# Shaping a minibinder against TusC

The starting design was an 89-residue helical minibinder, modelled against the sulfurtransferase complex subunit TusC from Neptunomonas.

Target sequence: MQQKKLLIILSRAPYGNAHSKDALDIALTAAAFEQEVALLFCEDACSILLNSQQPEKTGQKNLASICSALPMYDIETLYVEQRALKENGINASDLILPAHEVDQAAIASLIRESDIVLRF

Starting binder: SDEALKEFIQDLAKAIQRSRRKFRKAAAAKDEKGLKAIGKKLGLPFVLEPDMSPDEIVRLVESALDAAISALKSLAERNGIPIDEDFDQ

This is the structural model for those sequences.
Amino acid sequence: MQQKKLLIILSRAPYGNAHSKDALDIALTAAAFEQEVALLFCEDACSILLNSQQPEKTGQKNLASICSALPMYDIETLYVEQRALKENGINASDLILPAHEVDQAAIASLIRESDIVLRF
Amino acid sequence: SDEALKEFIQDLAKAIQRSRRKFRKAAAAKDEKGLKAIGKKLGLPFVLEPDMSPDEIVRLVESALDAAISALKSLAERNGIPIDEDFDQ
């Protein structure tokens, strides 16, 4: 298939639904088929990148394990919404993977520069 | 655009189906070299050990394909995009 630049946007907390797991599974799948994948964690989804979540509700521990696999699939371009970190009281140093903090203008640019944008 | 998204999802579905057909053929033929090649292509080289048995490779490849199929079905449904009805078979 033709190579595309994918931006996958996660906006939901890691519990109470399957959207974040589906997003990560699509990211791994698209990378396996040689797509250029970037992930953007917005709103409550920024908590997916934290160590030691509450696994009893949605398998949060499984999501952290999936995130740990991202570099092995050459998915190294991670973005996190700056406002989301601030509103959730999360320090960038607390994230389990390196991520670029982005503001609204940078997010708009990422969307414009992507061939495909998937929102979860 | 909506049309670009539709084409992408449908192209990815076809790619997954092709890999699944190749996997089934290799598994039926007990083609260990072919199974390892499919596993490597699906991004499993970090979990494939040199001494891994054919049965273990089949389990890992099948699990990866099942996850991809499930996630793509969910994505297509969420976006109202048709994919082949027998995609997951």

On binder helix 1, Phe8 lay among target Met1, Lys4, Leu6, Gln35 and Ile116, while Leu12, Ala15, Ile16 and Ser19 lined target Phe33. Binder helix 3 ran past target Thr29, Ile26 and Asp22, with its Leu75 reaching target Leu118 and Phe120.

All structures here were predicted, and every verdict on binding was computed from them rather than measured. Each mutant was built on, and compared with, the best design so far, called the template.

## The two main contact helices

The first mutant, L72E, replaced a binder leucine resting on target Ile26. Predicted binding was essentially unchanged. The glutamate only grazed Ile26, suggesting that the leucine's contact had contributed little.

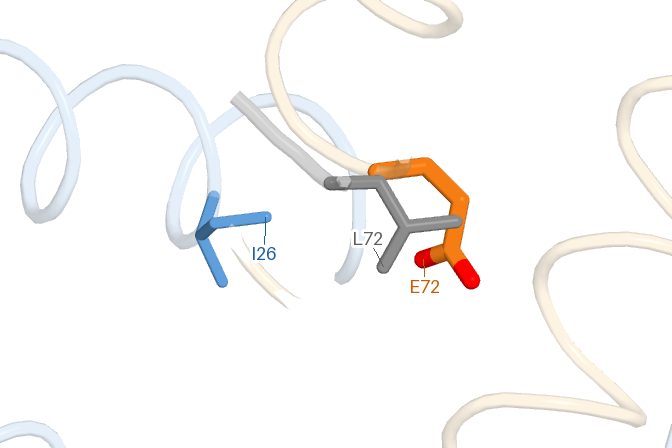
L72E beside target Ile26, with the old side chain in gray, the new one in orange and target residues in blue. Each close-up shows one of several predicted models, with close polar atoms joined by dashes; the text follows the consensus of the predictions, so the two can differ.

Next came F8W with K41Q. Binder Phe8 sat between target Leu6, Ile116 and their neighbors, while Lys41 on helix 2 brushed target Ala32. The pair was predicted to improve binding and became the template. Trp8 kept most of the old contacts, reached target Ala30 and hydrogen-bonded to target Gln35, while Gln41 bonded to the Ala32 backbone. Tryptophan's larger ring and polar NH plausibly suited this partly polar pocket, though the two substitutions were not separated.

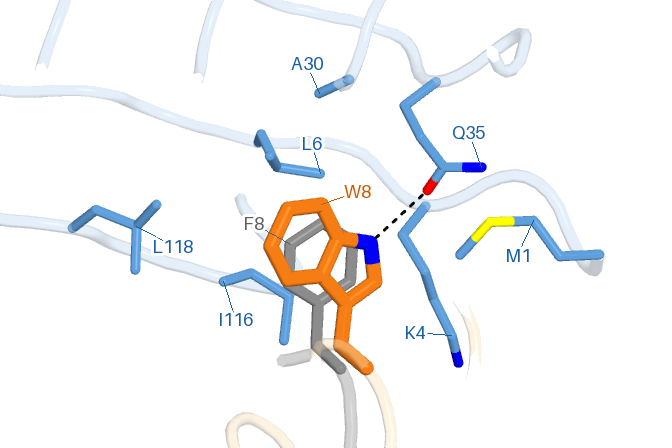
F8W among target Met1, Lys4, Leu6, Ala30, Gln35, Ile116 and Leu118.

## Helix 3 and the target's acidic residues

A71T, L72K and L75F altered three binder positions around target Ile26, with Ala71 also contacting target Asp25, and Leu75 target Leu118 and Phe120. The calculation strongly disfavored this mutant. Thr71 and Phe75 kept the same partners and Lys72 had none, but binder Ser74 and Arg78 lost their hydrogen bonds. Added bulk may have nudged the helix out of place.

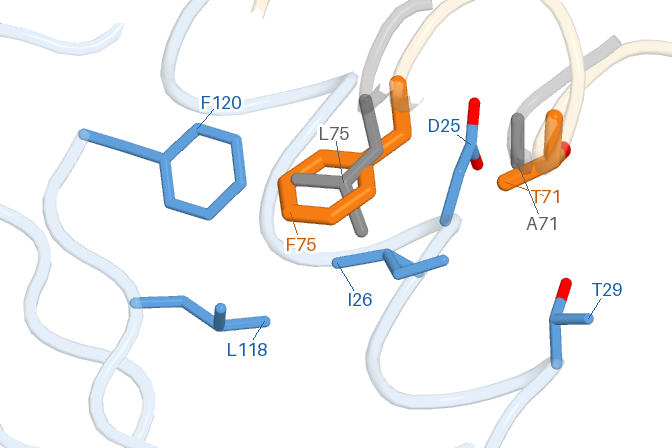
L75F and A71T with target Asp25, Ile26, Thr29, Leu118 and Phe120.

R78Q removed a binder arginine that hydrogen-bonded to target His19 and lay against target Phe120. By the model, the mutant was about as likely to bind as the template. Gln78 scarcely reached His19, so the arginine's contacts appeared dispensable, perhaps offset by small gains along helix 1.

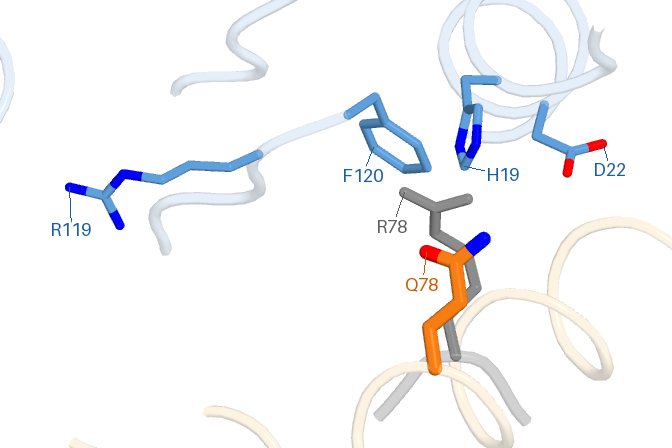
R78Q near target His19, Asp22, Arg119 and Phe120.

The same arginine changed in R78K, paired with A68L at a binder alanine that skimmed target Thr29. This combination was predicted to impair binding. Leu68 settled on Thr29 and Lys78 bonded to the backbone of target Arg119, but binder Ser74 let go of target Asp22, and binder Ala71 of target Asp25. Those losses may have outweighed the gains.

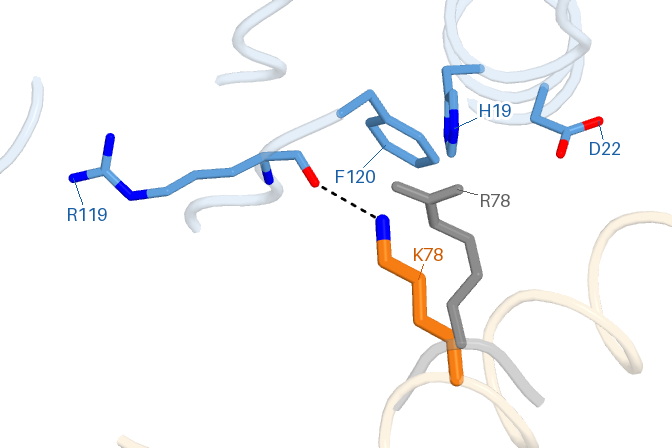
R78K near target His19, Asp22, Arg119 and Phe120.

Another mutant combined R78K with L12W and A71D. Binder Leu12 had touched target Met1 and Phe33, and Ala71 target Asp25 and Ile26. It was far less likely to bind, by the model. Trp12 spread onto target Ile26, Thr29 and Ala30, Lys78 made only faint contact, and Asp71 came close to the like-charged Asp25. Repulsion was a plausible cause, as was crowding by the tryptophan.

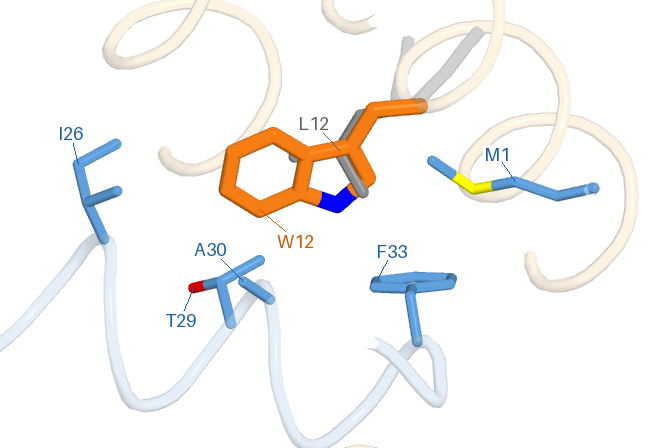
L12W against target Met1, Ile26, Thr29, Ala30 and Phe33.

## The hydrophobic surface and its rim

L5S, L12V and L75F changed three binder leucines: Leu5 on target Leu118, Leu12 on target Met1 and Phe33, and Leu75 on target Ile26, Leu118 and Phe120. The calculation had no clear preference between mutant and template. Ser5 made little contact, Val12 lost Phe33 and Phe75 lost Ile26, but binder Trp8 picked up Ile26 and Leu118, possibly compensating. Phenylalanine at 75 was therefore tolerable in at least one setting.

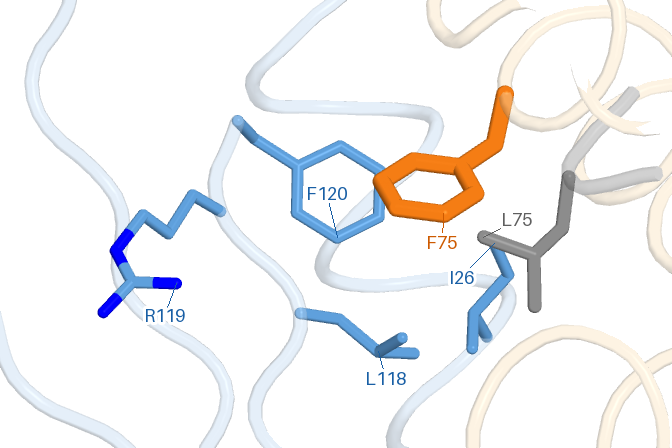
L75F with target Ile26, Leu118, Arg119 and Phe120.

L5F alone enlarged the binder residue lying on target Leu118. It left predicted binding about where it was. The ring added target Ile116 while binder Trp8 lost target Ala30, and the extra hydrophobic surface seemed to offer no net benefit.

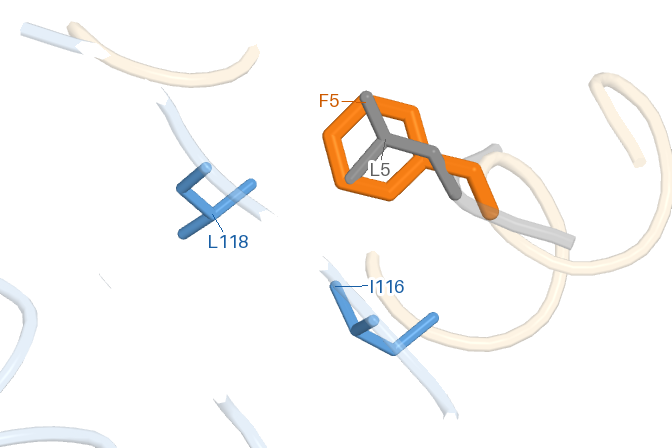
L5F beside target Ile116 and Leu118.

L42E and L44A fell at the end of binder helix 2 and in the following loop. Leu42 lay on target Phe33 and bonded through its backbone to target Tyr73, whereas Leu44 had no steady partner. The pair was disfavored by the calculation. Glu42 hardly met Phe33, Ala44 only brushed the target, and binder Gln41 lost its hydrogen bond. A carboxylate was probably a poor cover for the aromatic ring.

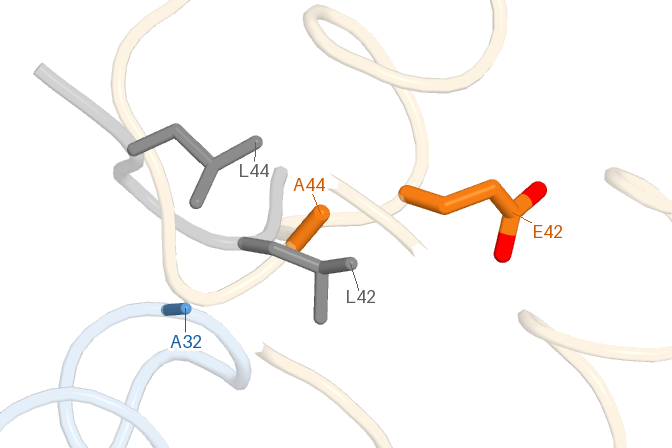
L42E and L44A near target Ala32, with the old binder laid onto the new pose.

L5Q, L12I and L75I returned to the binder leucines on target Leu118, on Met1 and Phe33, and on the Ile26, Leu118 and Phe120 patch, respectively. The model made this mutant less likely to bind. Gln5 gained a bond to the backbone of target Val117 and Ile12 kept its partners, but Ile75 retained only Phe120. Isoleucine, branching nearer the backbone, may have fitted that patch less well.

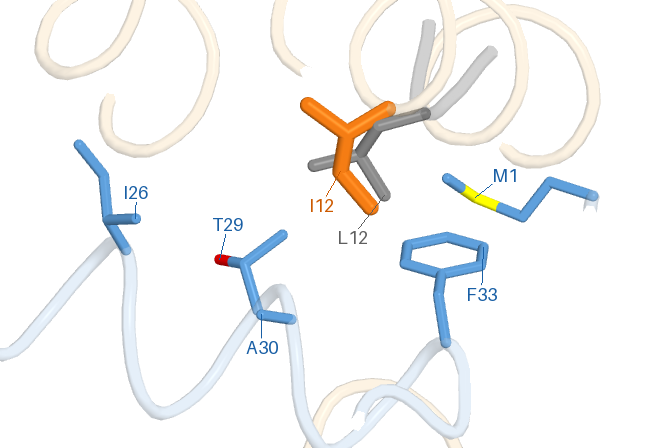
L12I with target Met1, Ile26, Thr29, Ala30 and Phe33.

## The face of helix 1

W8G stripped away the binder side chain that contacted target Lys4, Leu6, Ala30, Gln35 and Ile116. This was predicted to impair binding severely. The mutant could not be placed reliably on the target, implying that the ring served as an anchor, although glycine could also have loosened the helix.

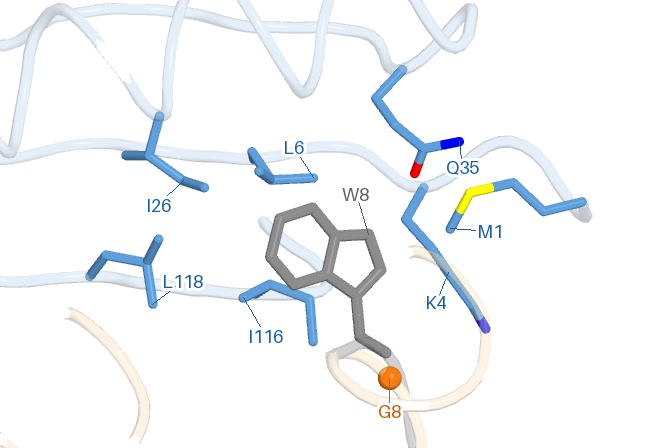
W8G laid onto the earlier design's pose, among target Met1, Lys4, Leu6, Ile26, Gln35, Ile116 and Leu118.

L12R came with R18K and R78A. Binder Leu12 contacted target Met1 and Phe33, Arg18 grazed Met1, and Arg78 met target His19 and Phe120. The calculation heavily disfavored the trio. No trustworthy arrangement emerged, so contacts could not explain why. A charge at the hydrophobic position 12 was the likeliest suspect, since R18K was conservative and Arg78 had been replaceable before.

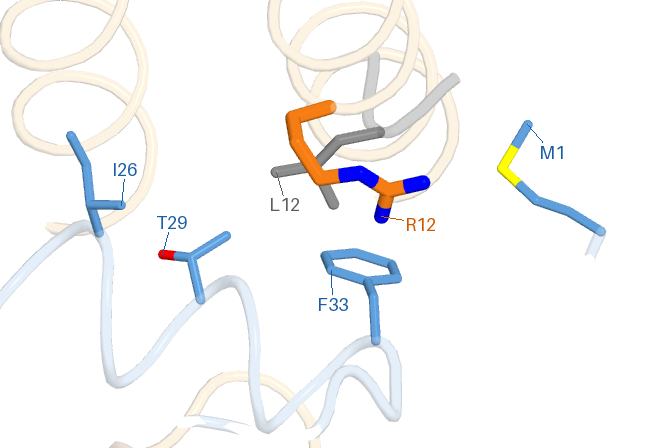
L12R with target Met1, Ile26, Thr29 and Phe33.

L12M and I16R replaced two binder residues flanking target Phe33, the first of which also touched target Met1. Predicted binding held roughly steady. Met12 kept both partners and added target Thr29 and Gln35, while Arg16 still lay on Phe33. Methionine probably preserved the needed nonpolar contact, and arginine's hydrocarbon stem could stand in for isoleucine.

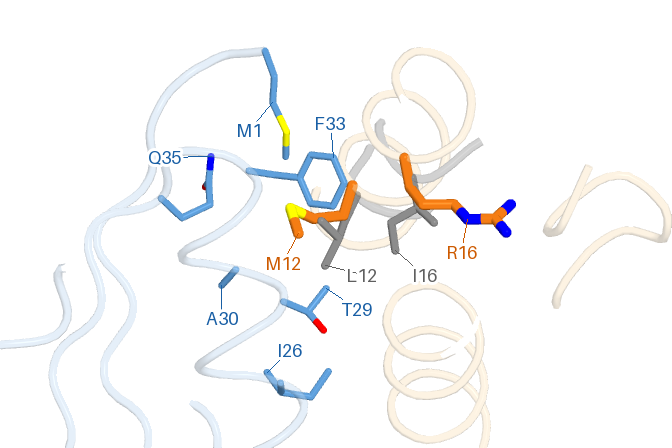
L12M and I16R near target Met1, Ile26, Thr29, Ala30, Phe33 and Gln35.

## Along the target's central helix

S74R replaced a binder serine that hydrogen-bonded to target Asp22. The mutant was more likely to bind, by the model, and took over as the template. Arg74 formed salt bridges with both Asp22 and target Asp25. Its long, positive side chain apparently gained more from the two acids than it paid for approaching target Lys21.

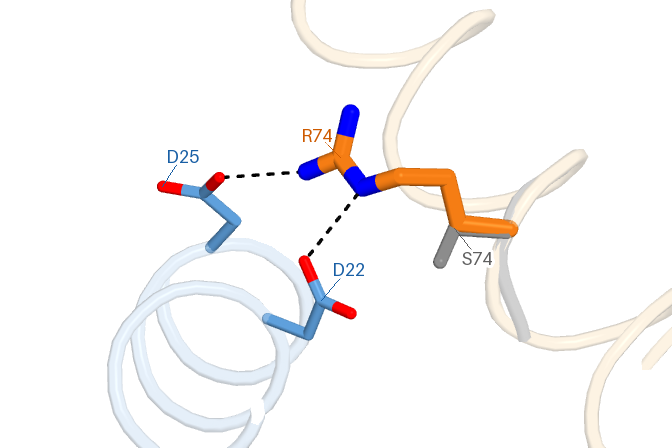
S74R with target Asp22 and Asp25.

A71G and L72E changed binder Ala71, which rested on target Asp25, and Leu72, which skimmed target Ile26. The calculation rated the pair about level with the template. Both new residues only grazed Ile26, suggesting that neither original side chain carried much of the interface.

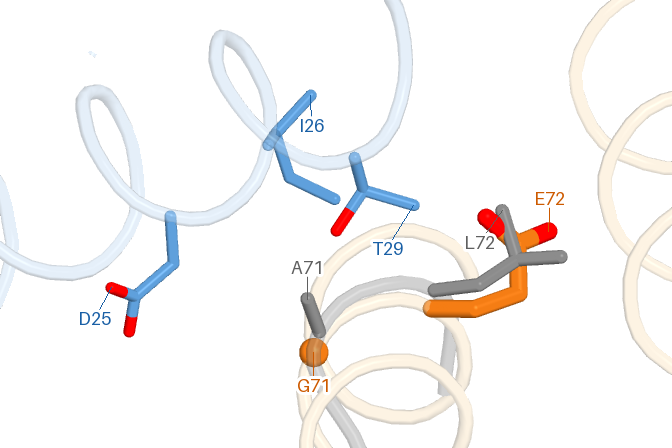
A71G and L72E near target Asp25, Ile26 and Thr29.

L5T, F46E and A68H were tried together. Binder Leu5 lay on target Leu118, the loop residue Phe46 on target Met72, and Ala68 just reached target Thr29. The set was favored by the calculation and became the template. His68 both pressed against Thr29 and hydrogen-bonded to it, while Thr5 and Glu46 made little or no contact. Histidine may have satisfied the threonine hydroxyl as leucine could not, but no mutant isolated its effect.

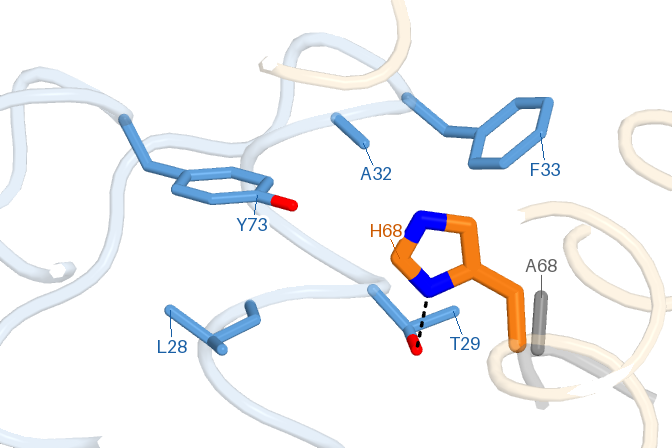
A68H with target Leu28, Thr29, Ala32, Phe33 and Tyr73.

L12A, R74I and R78M altered binder Leu12 on target Met1, Thr29 and Phe33, Arg74 between target Asp22 and Asp25, and Arg78 on target His19 and Phe120. Together they were predicted to impair binding sharply. Ala12 kept only Met1, Ile74 formed no salt bridges, and Met78 kept only Phe120. Binder Ser19 and Leu42 also left Phe33. Losing charge pairing and hydrophobic cover together probably explained the drop.

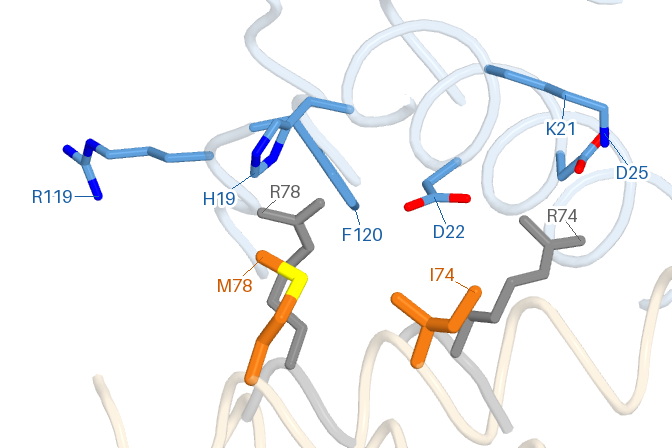
R78M and R74I near target His19, Lys21, Asp22, Asp25, Arg119 and Phe120.

## The whole interface

The best design overall carried L5T, F8W, K41Q, F46E, A68H and S74R. It was predicted to bind far better than the start, with a confidently modelled interface.

Final binder: SDEATKEWIQDLAKAIQRSRRKFRKAAAAKDEKGLKAIGKQLGLPEVLEPDMSPDEIVRLVESALDAHISALKRLAERNGIPIDEDFDQ

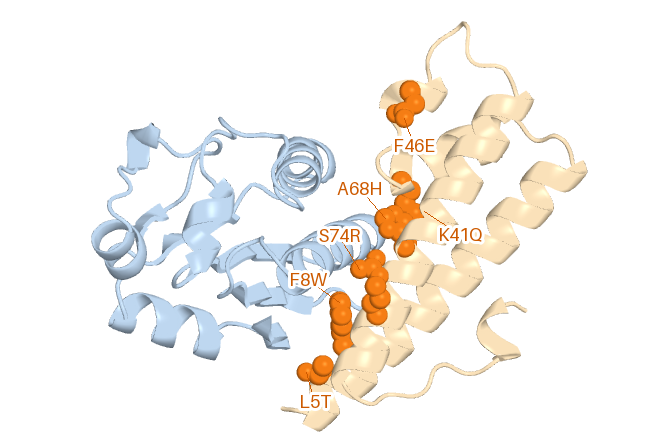
The final complex, with the target in pale blue, the binder in pale orange and side chains differing from the start as orange spheres.

The predictions favored a large aromatic anchor at binder position 8, among target Leu6, Gln35 and Ile116, and an arginine at 74 to bridge target Asp22 and Asp25. Single substitutions supported the importance of both positions. Less directly, the predictions favored a medium-sized nonpolar residue at binder 12 and leucine at 42 around target Phe33, leucine or sometimes phenylalanine at 75 on target Leu118 and Phe120, and histidine at 68 beside target Thr29.

Binder positions 5, 16, 72 and 78 tolerated some change, and 71 did best when small. The calculation disfavored emptying the pocket at 8, as well as mutants that included a charge at 12 or 42, an acid at 71 facing target Asp25, or a nonpolar residue at 74.